# A nanobody against stress-induced-phosphoprotein 1, swap by swap

How can a binder hold a helical surface where greasy and charged side chains lie close together? This site on stress-induced-phosphoprotein 1, from Endopterygota, mixes leucine and methionine with lysine, glutamate and neutral polar residues. A nanobody has to cover the nonpolar parts without stranding the polar groups beside them.

Target sequence: METAKMINLLKEKGNVALGSENYSEAIDIYTKAIQLDDKNHVLYSNRSAAYVKAGKYEEALQDANKTIELNPTWVKGYSRKGTALSFMQKYTEAISAYSDGK

Starting nanobody: EVQLQASGGGLVQPGGSLRLSCAASGITSSIFLMSWYRQAPGKQREVVATIFKDGSTIYQDSVEGRFTISRDMAKNTVYLQMNSLKPEDTAVYFCNALLESNYGQQYWGQGTQVTVSS

The two are predicted to dock like this:
């Protein structure tokens, strides 16, 4: 219960850091939140987005895959995967990932 | 068994300062984080400030810039320096610790009252 309040505060601070283009800070904050709840697919999705912004595309892909593993019906996980693959110039795989989210 | 002893509360005028202390004893594994929470009358308990094992800190928006969390590693003690206090800061303050070994198992200290009033 109180841990959930801590996770929410971390998520909010991570989102602010990401919006301020402080990508390393955002990644660090989301990582701390994941240490408190490693089964929350939203946290991995957020960290994947931050990794893309930081140019860390393989790390972004790993987190997108984890997002999908934790919630296979959540469309955003597949969008995160497609985005990471697109930045890695793996366009055929990116199209497949976006299609799997349908 | 882990025990947290919080102290330093009191009555102050608006604009004043207080320093809260939280001493931890009985520590059996590494501390992942220590936090200050507060609960105002009729409100839910909220996170105020947190310091992590790596020394990084986070603050709730309403206290950022006015409160500073710090620690003395030799004494296993964390502090909350509370400056520019406002009536809205009136609450019971609780310290909290999470250890690395138990997946966020929480330990709580007794509350210490902070009252900001003319």
């Amino acid at each position: 219960m109180e841990t959930a309040k801590m996770i929410n505060l971390l998520k909010e601070k991570g989102n602010v850091a990401l919006g301020s283009e402080n990508y390393s800070e955002a990644i660090d904050i989301y990582t701390k939140a994941i240490q408190l709840d490693d089964k929350n697919h939203v946290l991995y999705s957020n960290r994947s987005a931050a990794y893309v912004k930081a140019g860390k595309y393989e790390e972004a892909l790993q987190d997108a895959n984890k997002t999908i593993e934790l919630n296979p019906t959540w469309v955003k996980g597949y969008s995160r995967k497609g985005t990471a693959l697109s930045f890695m110039q793996k366009y055929t795989e990116a199209i497949s990932a976006y299609s799997d989210g349908k | 068994e882990v025990q947290l002893q919080a102290s330093g509360g009191g009555l102050v005028q608006p604009g004043g300062s207080l320093r809260l202390s939280c001493a931890a004893s009985g520590i059996t594994s590494s501390i992942f984080l220590m936090s200050w929470y507060r609960q105002a009358p009729g409100k839910q308990r909220e996170v105020v400030a947190t310091i992590f094992k790596d020394g990084s800190t986070i603050y709730q928006d309403s206290v950022e810039g006015r409160f500073t969390i710090s620690r003395d590693m030799a004494k296993n003690t964390v502090y909350l320096q509370m400056n520019s206090l406002k009536p809205e800061d009136t609450a019971v303050y609780f310290c909290n610790a999470l250890l690395e070994s138990n997946y966020g198992q929480q330990y709580w200290g007794q509350g210490t009252q902070v009252t900001v009033s003319s």

Every structure and binding effect here comes from computation, so however reasonable it looks, it is a prediction and not a measurement. Residues are numbered sequentially along each chain, not by an antibody scheme. Each variant is built on and compared with the baseline, the best design so far. All swaps are in the binder.

## I58→V and Q106→E

Q: What happens with I58→V in CDR2 and Q106→E in CDR3?

A: The pair is predicted to stabilize the complex, and both swaps enter the baseline. V58 still rests on target L9 and L10 and also reaches K13. Where Q106 hydrogen-bonded to target T3, E106 keeps that bond, adds bonds to the backbone of E2 and T3, and lies against M1 and E2. A carboxylate plausibly suits the exposed backbone NH groups at the start of a helix. Binder Y103 also gains contact with target Q35. This variant alone cannot apportion the credit.

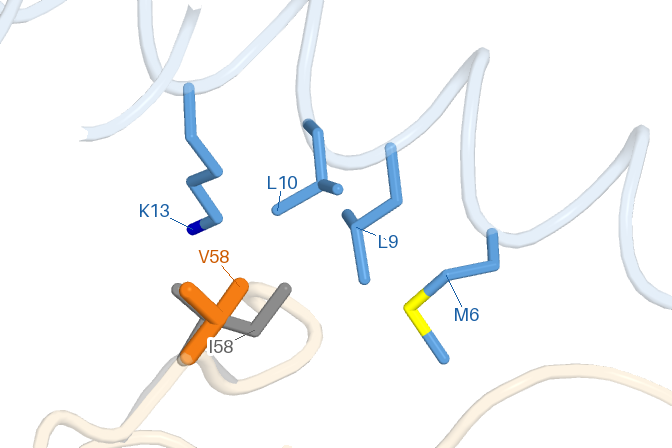
I58→V beside target M6, L9, L10 and K13, with the old side chain gray, the new one orange and target residues blue. Here and below, any dashes link polar atoms that lie close in one sampled model; the text counts only contacts that most of the models share.

## L33→Y and S56→G

Q: How does L33→Y in CDR1 fare together with S56→G in CDR2?

A: The variant ranks far worse, and no reliable binding arrangement emerges. In the baseline, L33 leans on target L36 and S56 hydrogen-bonds to target K32. Tyrosine may crowd the leucine contact, and glycine has no hydroxyl to offer the lysine. Either could be responsible.

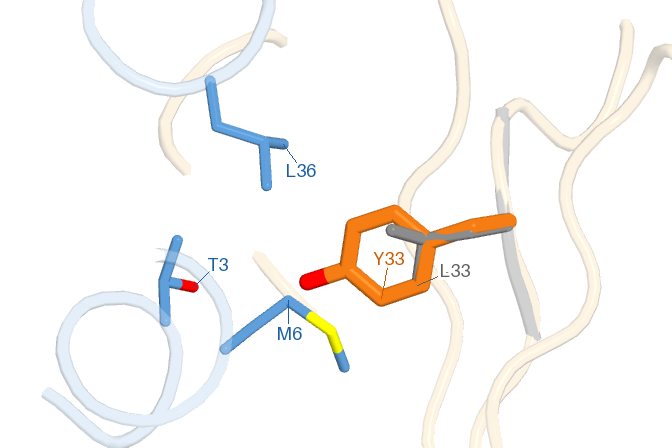
L33→Y, overlaid on the earlier pose, with target T3, M6 and L36.

## F52→P and L98→S

Q: What comes of F52→P in CDR2 with L98→S in CDR3?

A: Together they are predicted to destabilize the complex greatly, leaving its geometry uncertain. F52 covers target L10 and K32, whereas L98 only grazes T3 and L36. Proline removes the aromatic surface and may distort the loop, while serine gives up nonpolar bulk. Their effects cannot be separated here.

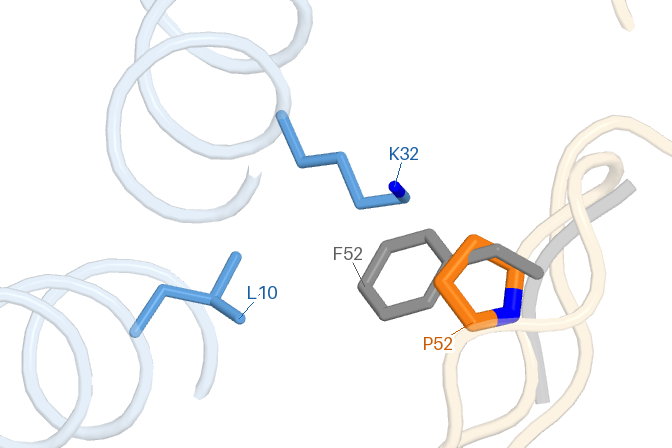
F52→P, overlaid on the earlier pose, with target L10 and K32.

## E106→L

Q: What does E106→L do in CDR3?

A: This variant is far inferior by the score, and the model cannot place it with confidence. Leucine is close to glutamate in size but cannot hydrogen-bond through its side chain to target T3 or the backbone of E2 and T3. Nonpolar contact alone seems a poor substitute at this helix end.

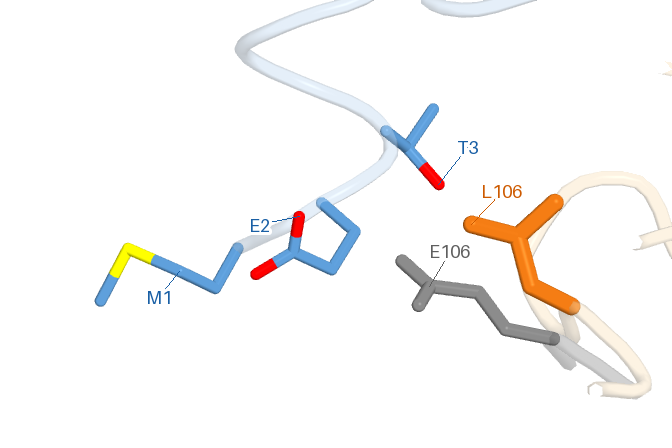
E106→L with target M1, E2 and T3.

## L98→I

Q: How does L98→I in CDR3 compare?

A: It ranks better and joins the baseline. L98 only brushed target T3 and L36, but I98 settles against L36. Binder F32 also gains contact with target K32, and binder Y103 forms a hydrogen bond to target Q35. Moving the side chain's branch closer to the backbone may improve the fit of this whole cluster.

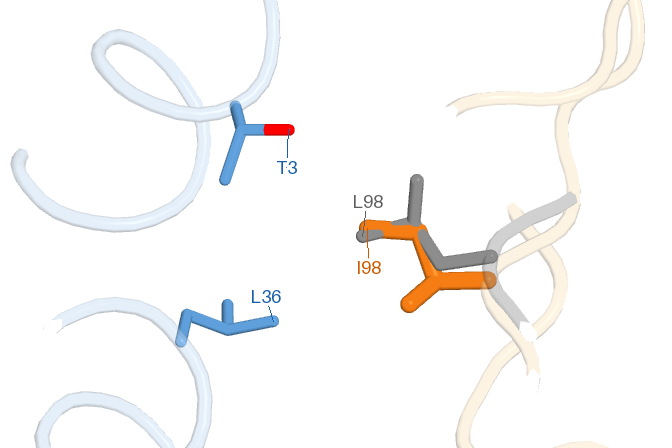
L98→I with target T3 and L36.

## D54→M

Q: What follows from D54→M in CDR2?

A: The swap is predicted to destabilize the complex severely. D54 forms a salt bridge with target K32, while M54 finds no consistent partner and the nanobody sits differently. The negative charge probably helps locate CDR2 against the lysine, a job that neutral methionine cannot do.

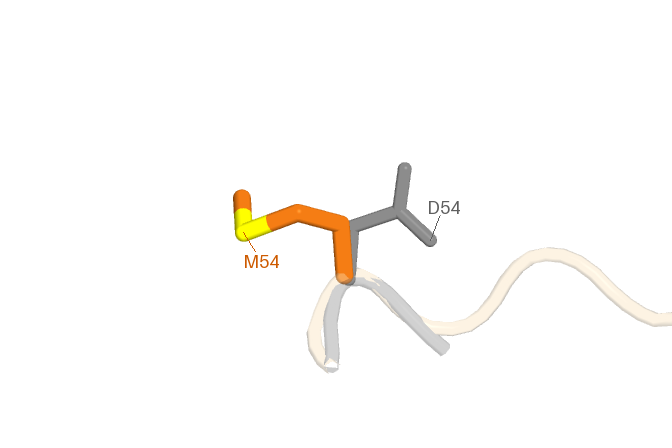
D54→M, with the earlier binder overlaid on the new pose and no target residue near enough to draw.

## Y59→S and Y103→F

Q: Where do Y59→S in CDR2 and Y103→F in CDR3 leave the design?

A: It ranks far worse. S59 retains the hydrogen bond to target K13, which uses the binder's backbone. Y103 hydrogen-bonds to target Q35 and lies against Q35 and L36, but F103 lacks the hydroxyl and only skims them. That is the visible loss, although removing the ring at 59 could also matter.

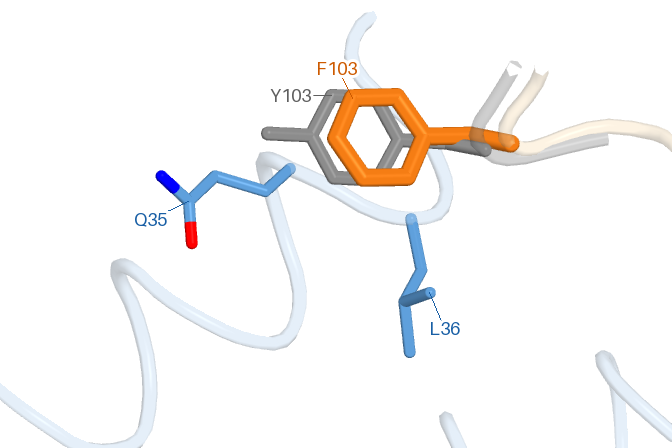
Y103→F with target Q35 and L36.

## V58→I

Q: What is the effect of V58→I, restoring the original CDR2 residue?

A: The variant is about level by the score, and V58 stays. In the current baseline valine contacts target L10, while isoleucine spreads over L9, L10 and K13 with no clear benefit. Either branched side chain seems adequate, which suggests that the earlier paired gain came mainly from Q106→E.

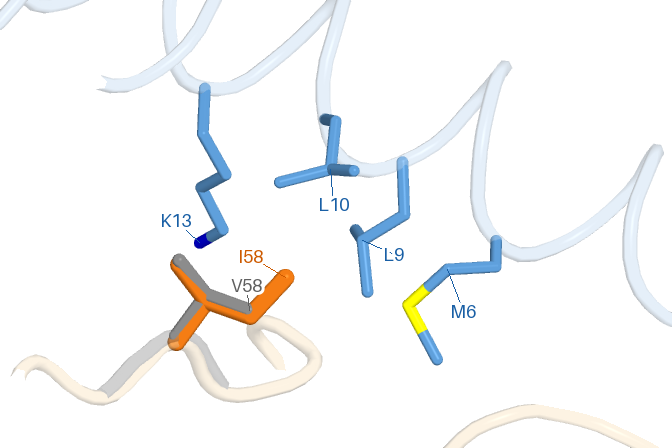
V58→I with target M6, L9, L10 and K13.

## F32→L and E106→Q

Q: How do F32→L in CDR1 and E106→Q in CDR3 perform together?

A: The combination is far inferior by the score and yields no dependable pose. Binder F32 lies across target K32, Q35 and L36, while E106 bonds to the start of the target's first helix. The swaps reduce nonpolar surface at one spot and remove charge at the other, so neither can be singled out from this variant.

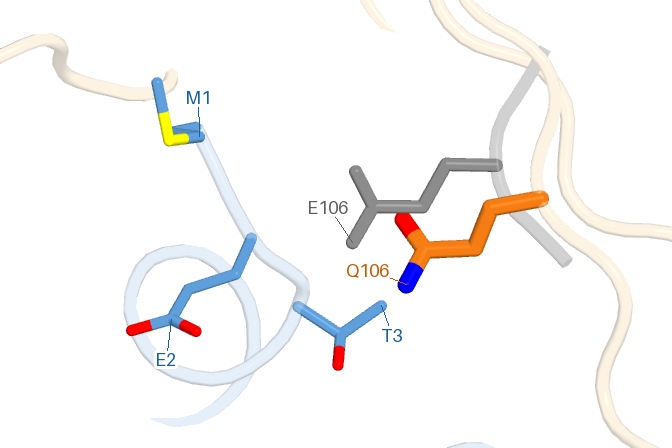
E106→Q with target M1, E2 and T3.

## F32→L

Q: What about F32→L on its own?

A: It is predicted to destabilize the complex markedly. Leucine loses contact with target K32 and makes only glancing contact with Q35 and L36. Binder I98 also loses target L36, Y103 loses its hydrogen bond to Q35, and framework V47 loses K5. New contacts from binder V58 to target L9 and K13 do not compensate. The broad ring appears to support its neighbors as well as cover the target.

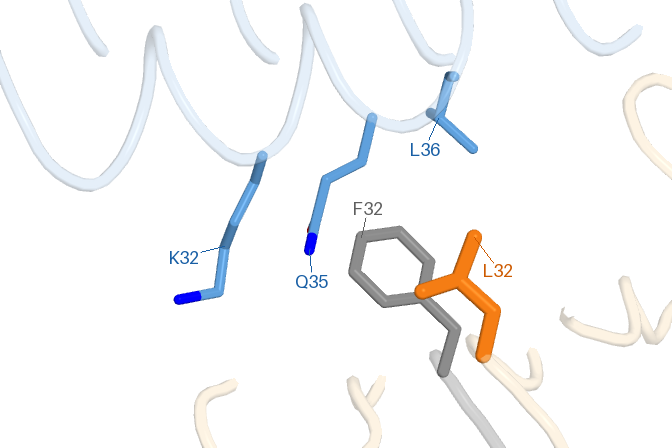
F32→L with target K32, Q35 and L36.

## F32→G and V58→H

Q: What results from F32→G in CDR1 with V58→H in CDR2?

A: This pairing ranks far worse, with no trustworthy placement on the target. Glycine removes the whole side chain that covers target K32, Q35 and L36, and histidine puts a larger, polar ring where valine meets L10. Given the leucine result, the change at 32 may suffice, so little can be concluded about histidine.

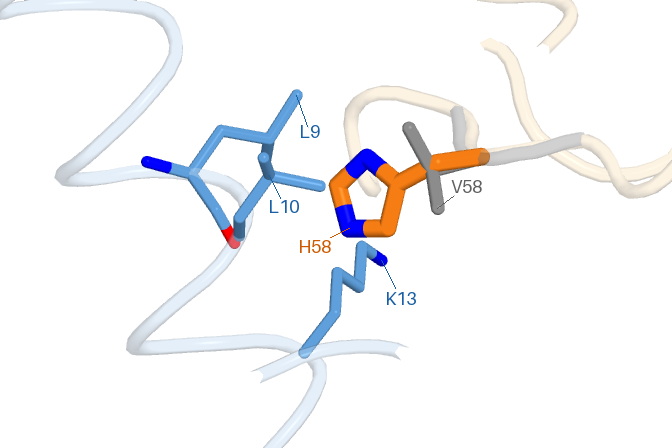
V58→H, overlaid on the earlier pose, with target L9, L10 and K13.

## F32→D and Y103→F

Q: How does the design respond to F32→D in CDR1 plus Y103→F in CDR3?

A: It is greatly inferior by the score, and its pose is unresolved. Aspartate might seem a partner for target K32, but it replaces a ring that also covers Q35 and nonpolar L36. F103 meanwhile cannot hydrogen-bond to Q35. Both swaps disturb the same patch, and their shares are unknown.

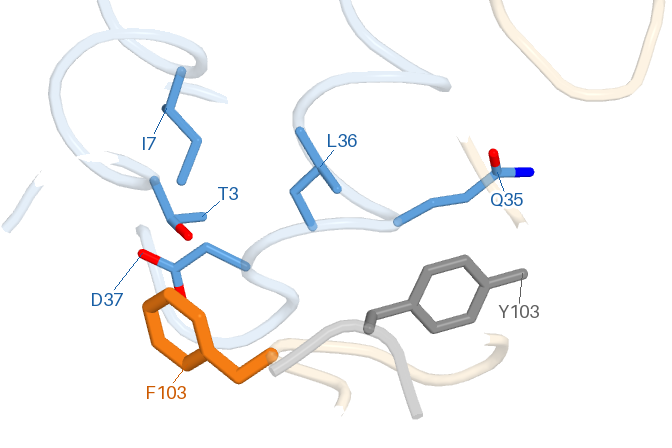
Y103→F with target T3, I7, Q35, L36 and D37.

## Y103→D

Q: What does Y103→D in CDR3 bring?

A: The variant ranks worse. D103 holds no lasting contact with the target, giving up tyrosine's hydrogen bond to Q35 and its packing against Q35 and L36. Binder E106 also loses its packing and backbone bond with target E2. Aspartate is probably too short and too polar to stand in for the ring.

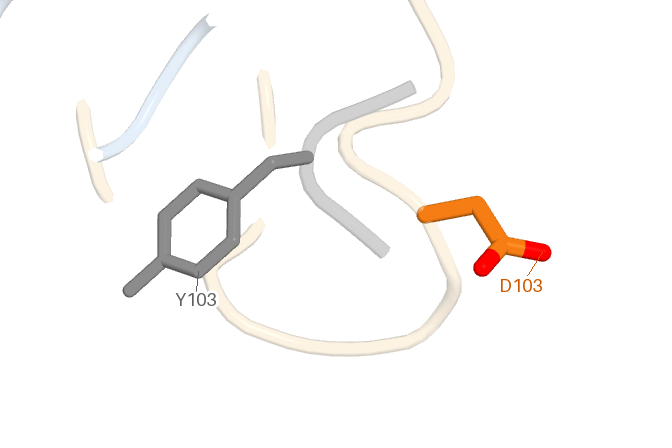
Y103→D, with the earlier binder overlaid on the new pose and no target residue near enough to draw.

## F52→V

Q: How does F52→V in CDR2 turn out?

A: The swap is predicted to destabilize the complex substantially, and no convincing pose is found. Valine is nonpolar but probably too short to span target L10 and K32 as phenylalanine does. This also fits the earlier variant carrying proline here.

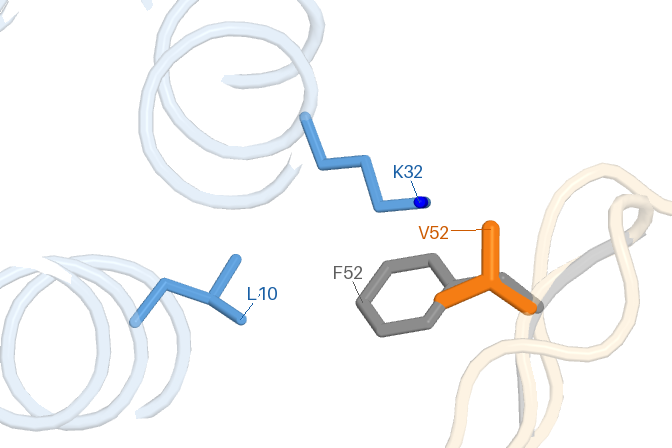
F52→V, overlaid on the earlier pose, with target L10 and K32.

## Y59→F

Q: What difference does Y59→F make in CDR2?

A: It ranks about the same, and the baseline keeps Y59. The backbone hydrogen bond to target K13 persists, so the hydroxyl seems dispensable. Whether the ring is needed remains open, since serine was tried only alongside another swap.

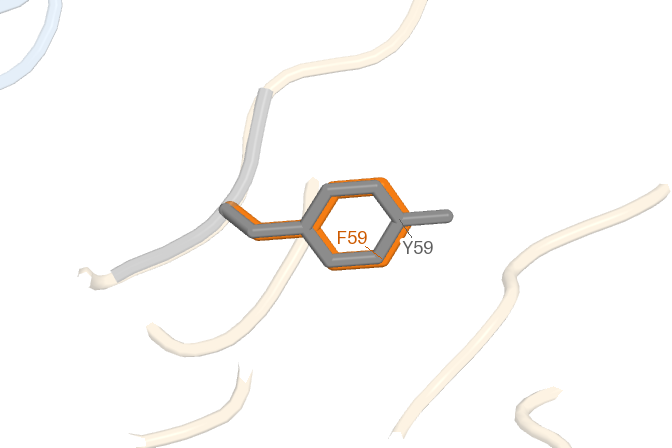
Y59→F, with no target residue near enough to draw.

## E106→Q

Q: What happens with E106→Q alone, returning CDR3 to its starting residue at this position?

A: The variant is far inferior by the score. Q106 keeps the hydrogen bond to target T3 but loses the backbone bonds and packing at E2 and T3. Since glutamine has nearly the same shape as glutamate, this result and the leucine one point to the charged carboxylate as the useful feature.

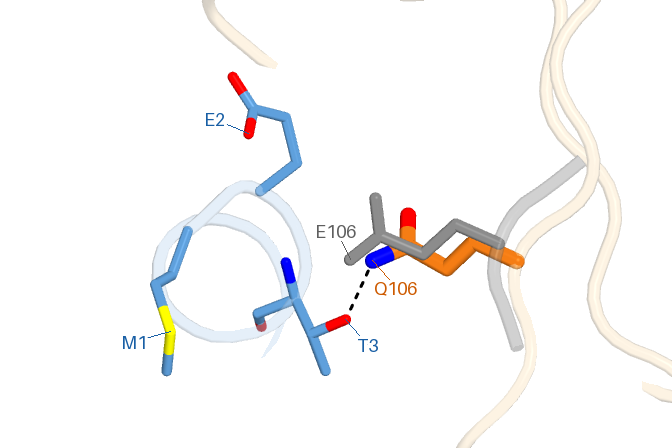
E106→Q with target M1, E2 and T3.

## The resulting design

The best design carries I58→V, L98→I and Q106→E. It ranks far better than the start, and its interface is predicted with confidence.

Final nanobody: EVQLQASGGGLVQPGGSLRLSCAASGITSSIFLMSWYRQAPGKQREVVATIFKDGSTVYQDSVEGRFTISRDMAKNTVYLQMNSLKPEDTAVYFCNAILESNYGQEYWGQGTQVTVSS

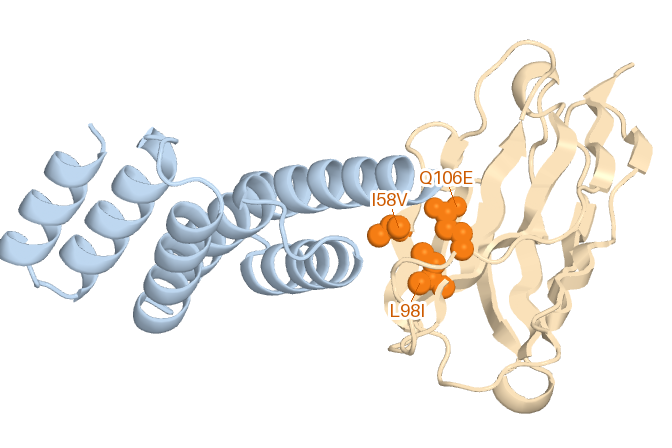
The whole final complex, with the target pale blue, the binder pale orange and side chains that differ from the start as orange spheres.

## What this target wants from a binder

The predictions favor acidic side chains at specific points: binder E106 at the helix start formed by target E2 and T3, and binder D54 at target K32. They also favor broad aromatic surfaces, with binder F52 across target L10 and K32, and binder F32 across target K32, Q35 and L36. Around that second patch, binder I98 fits L36 better than leucine does, and binder Y103 offers both packing and a hydrogen bond to Q35.

The framework supplies modelled contacts that no swap tests. Binder D61 and E64 form salt bridges with target K13, while Y37, R45, V47 and W108 meet the stretch from target E2 to L9.

There is room for valine or isoleucine at binder position 58, and tyrosine or phenylalanine at 59. The predictions argue against neutralizing 54 or 106, shrinking the rings at 32 or 52, or putting a short acidic side chain at 103.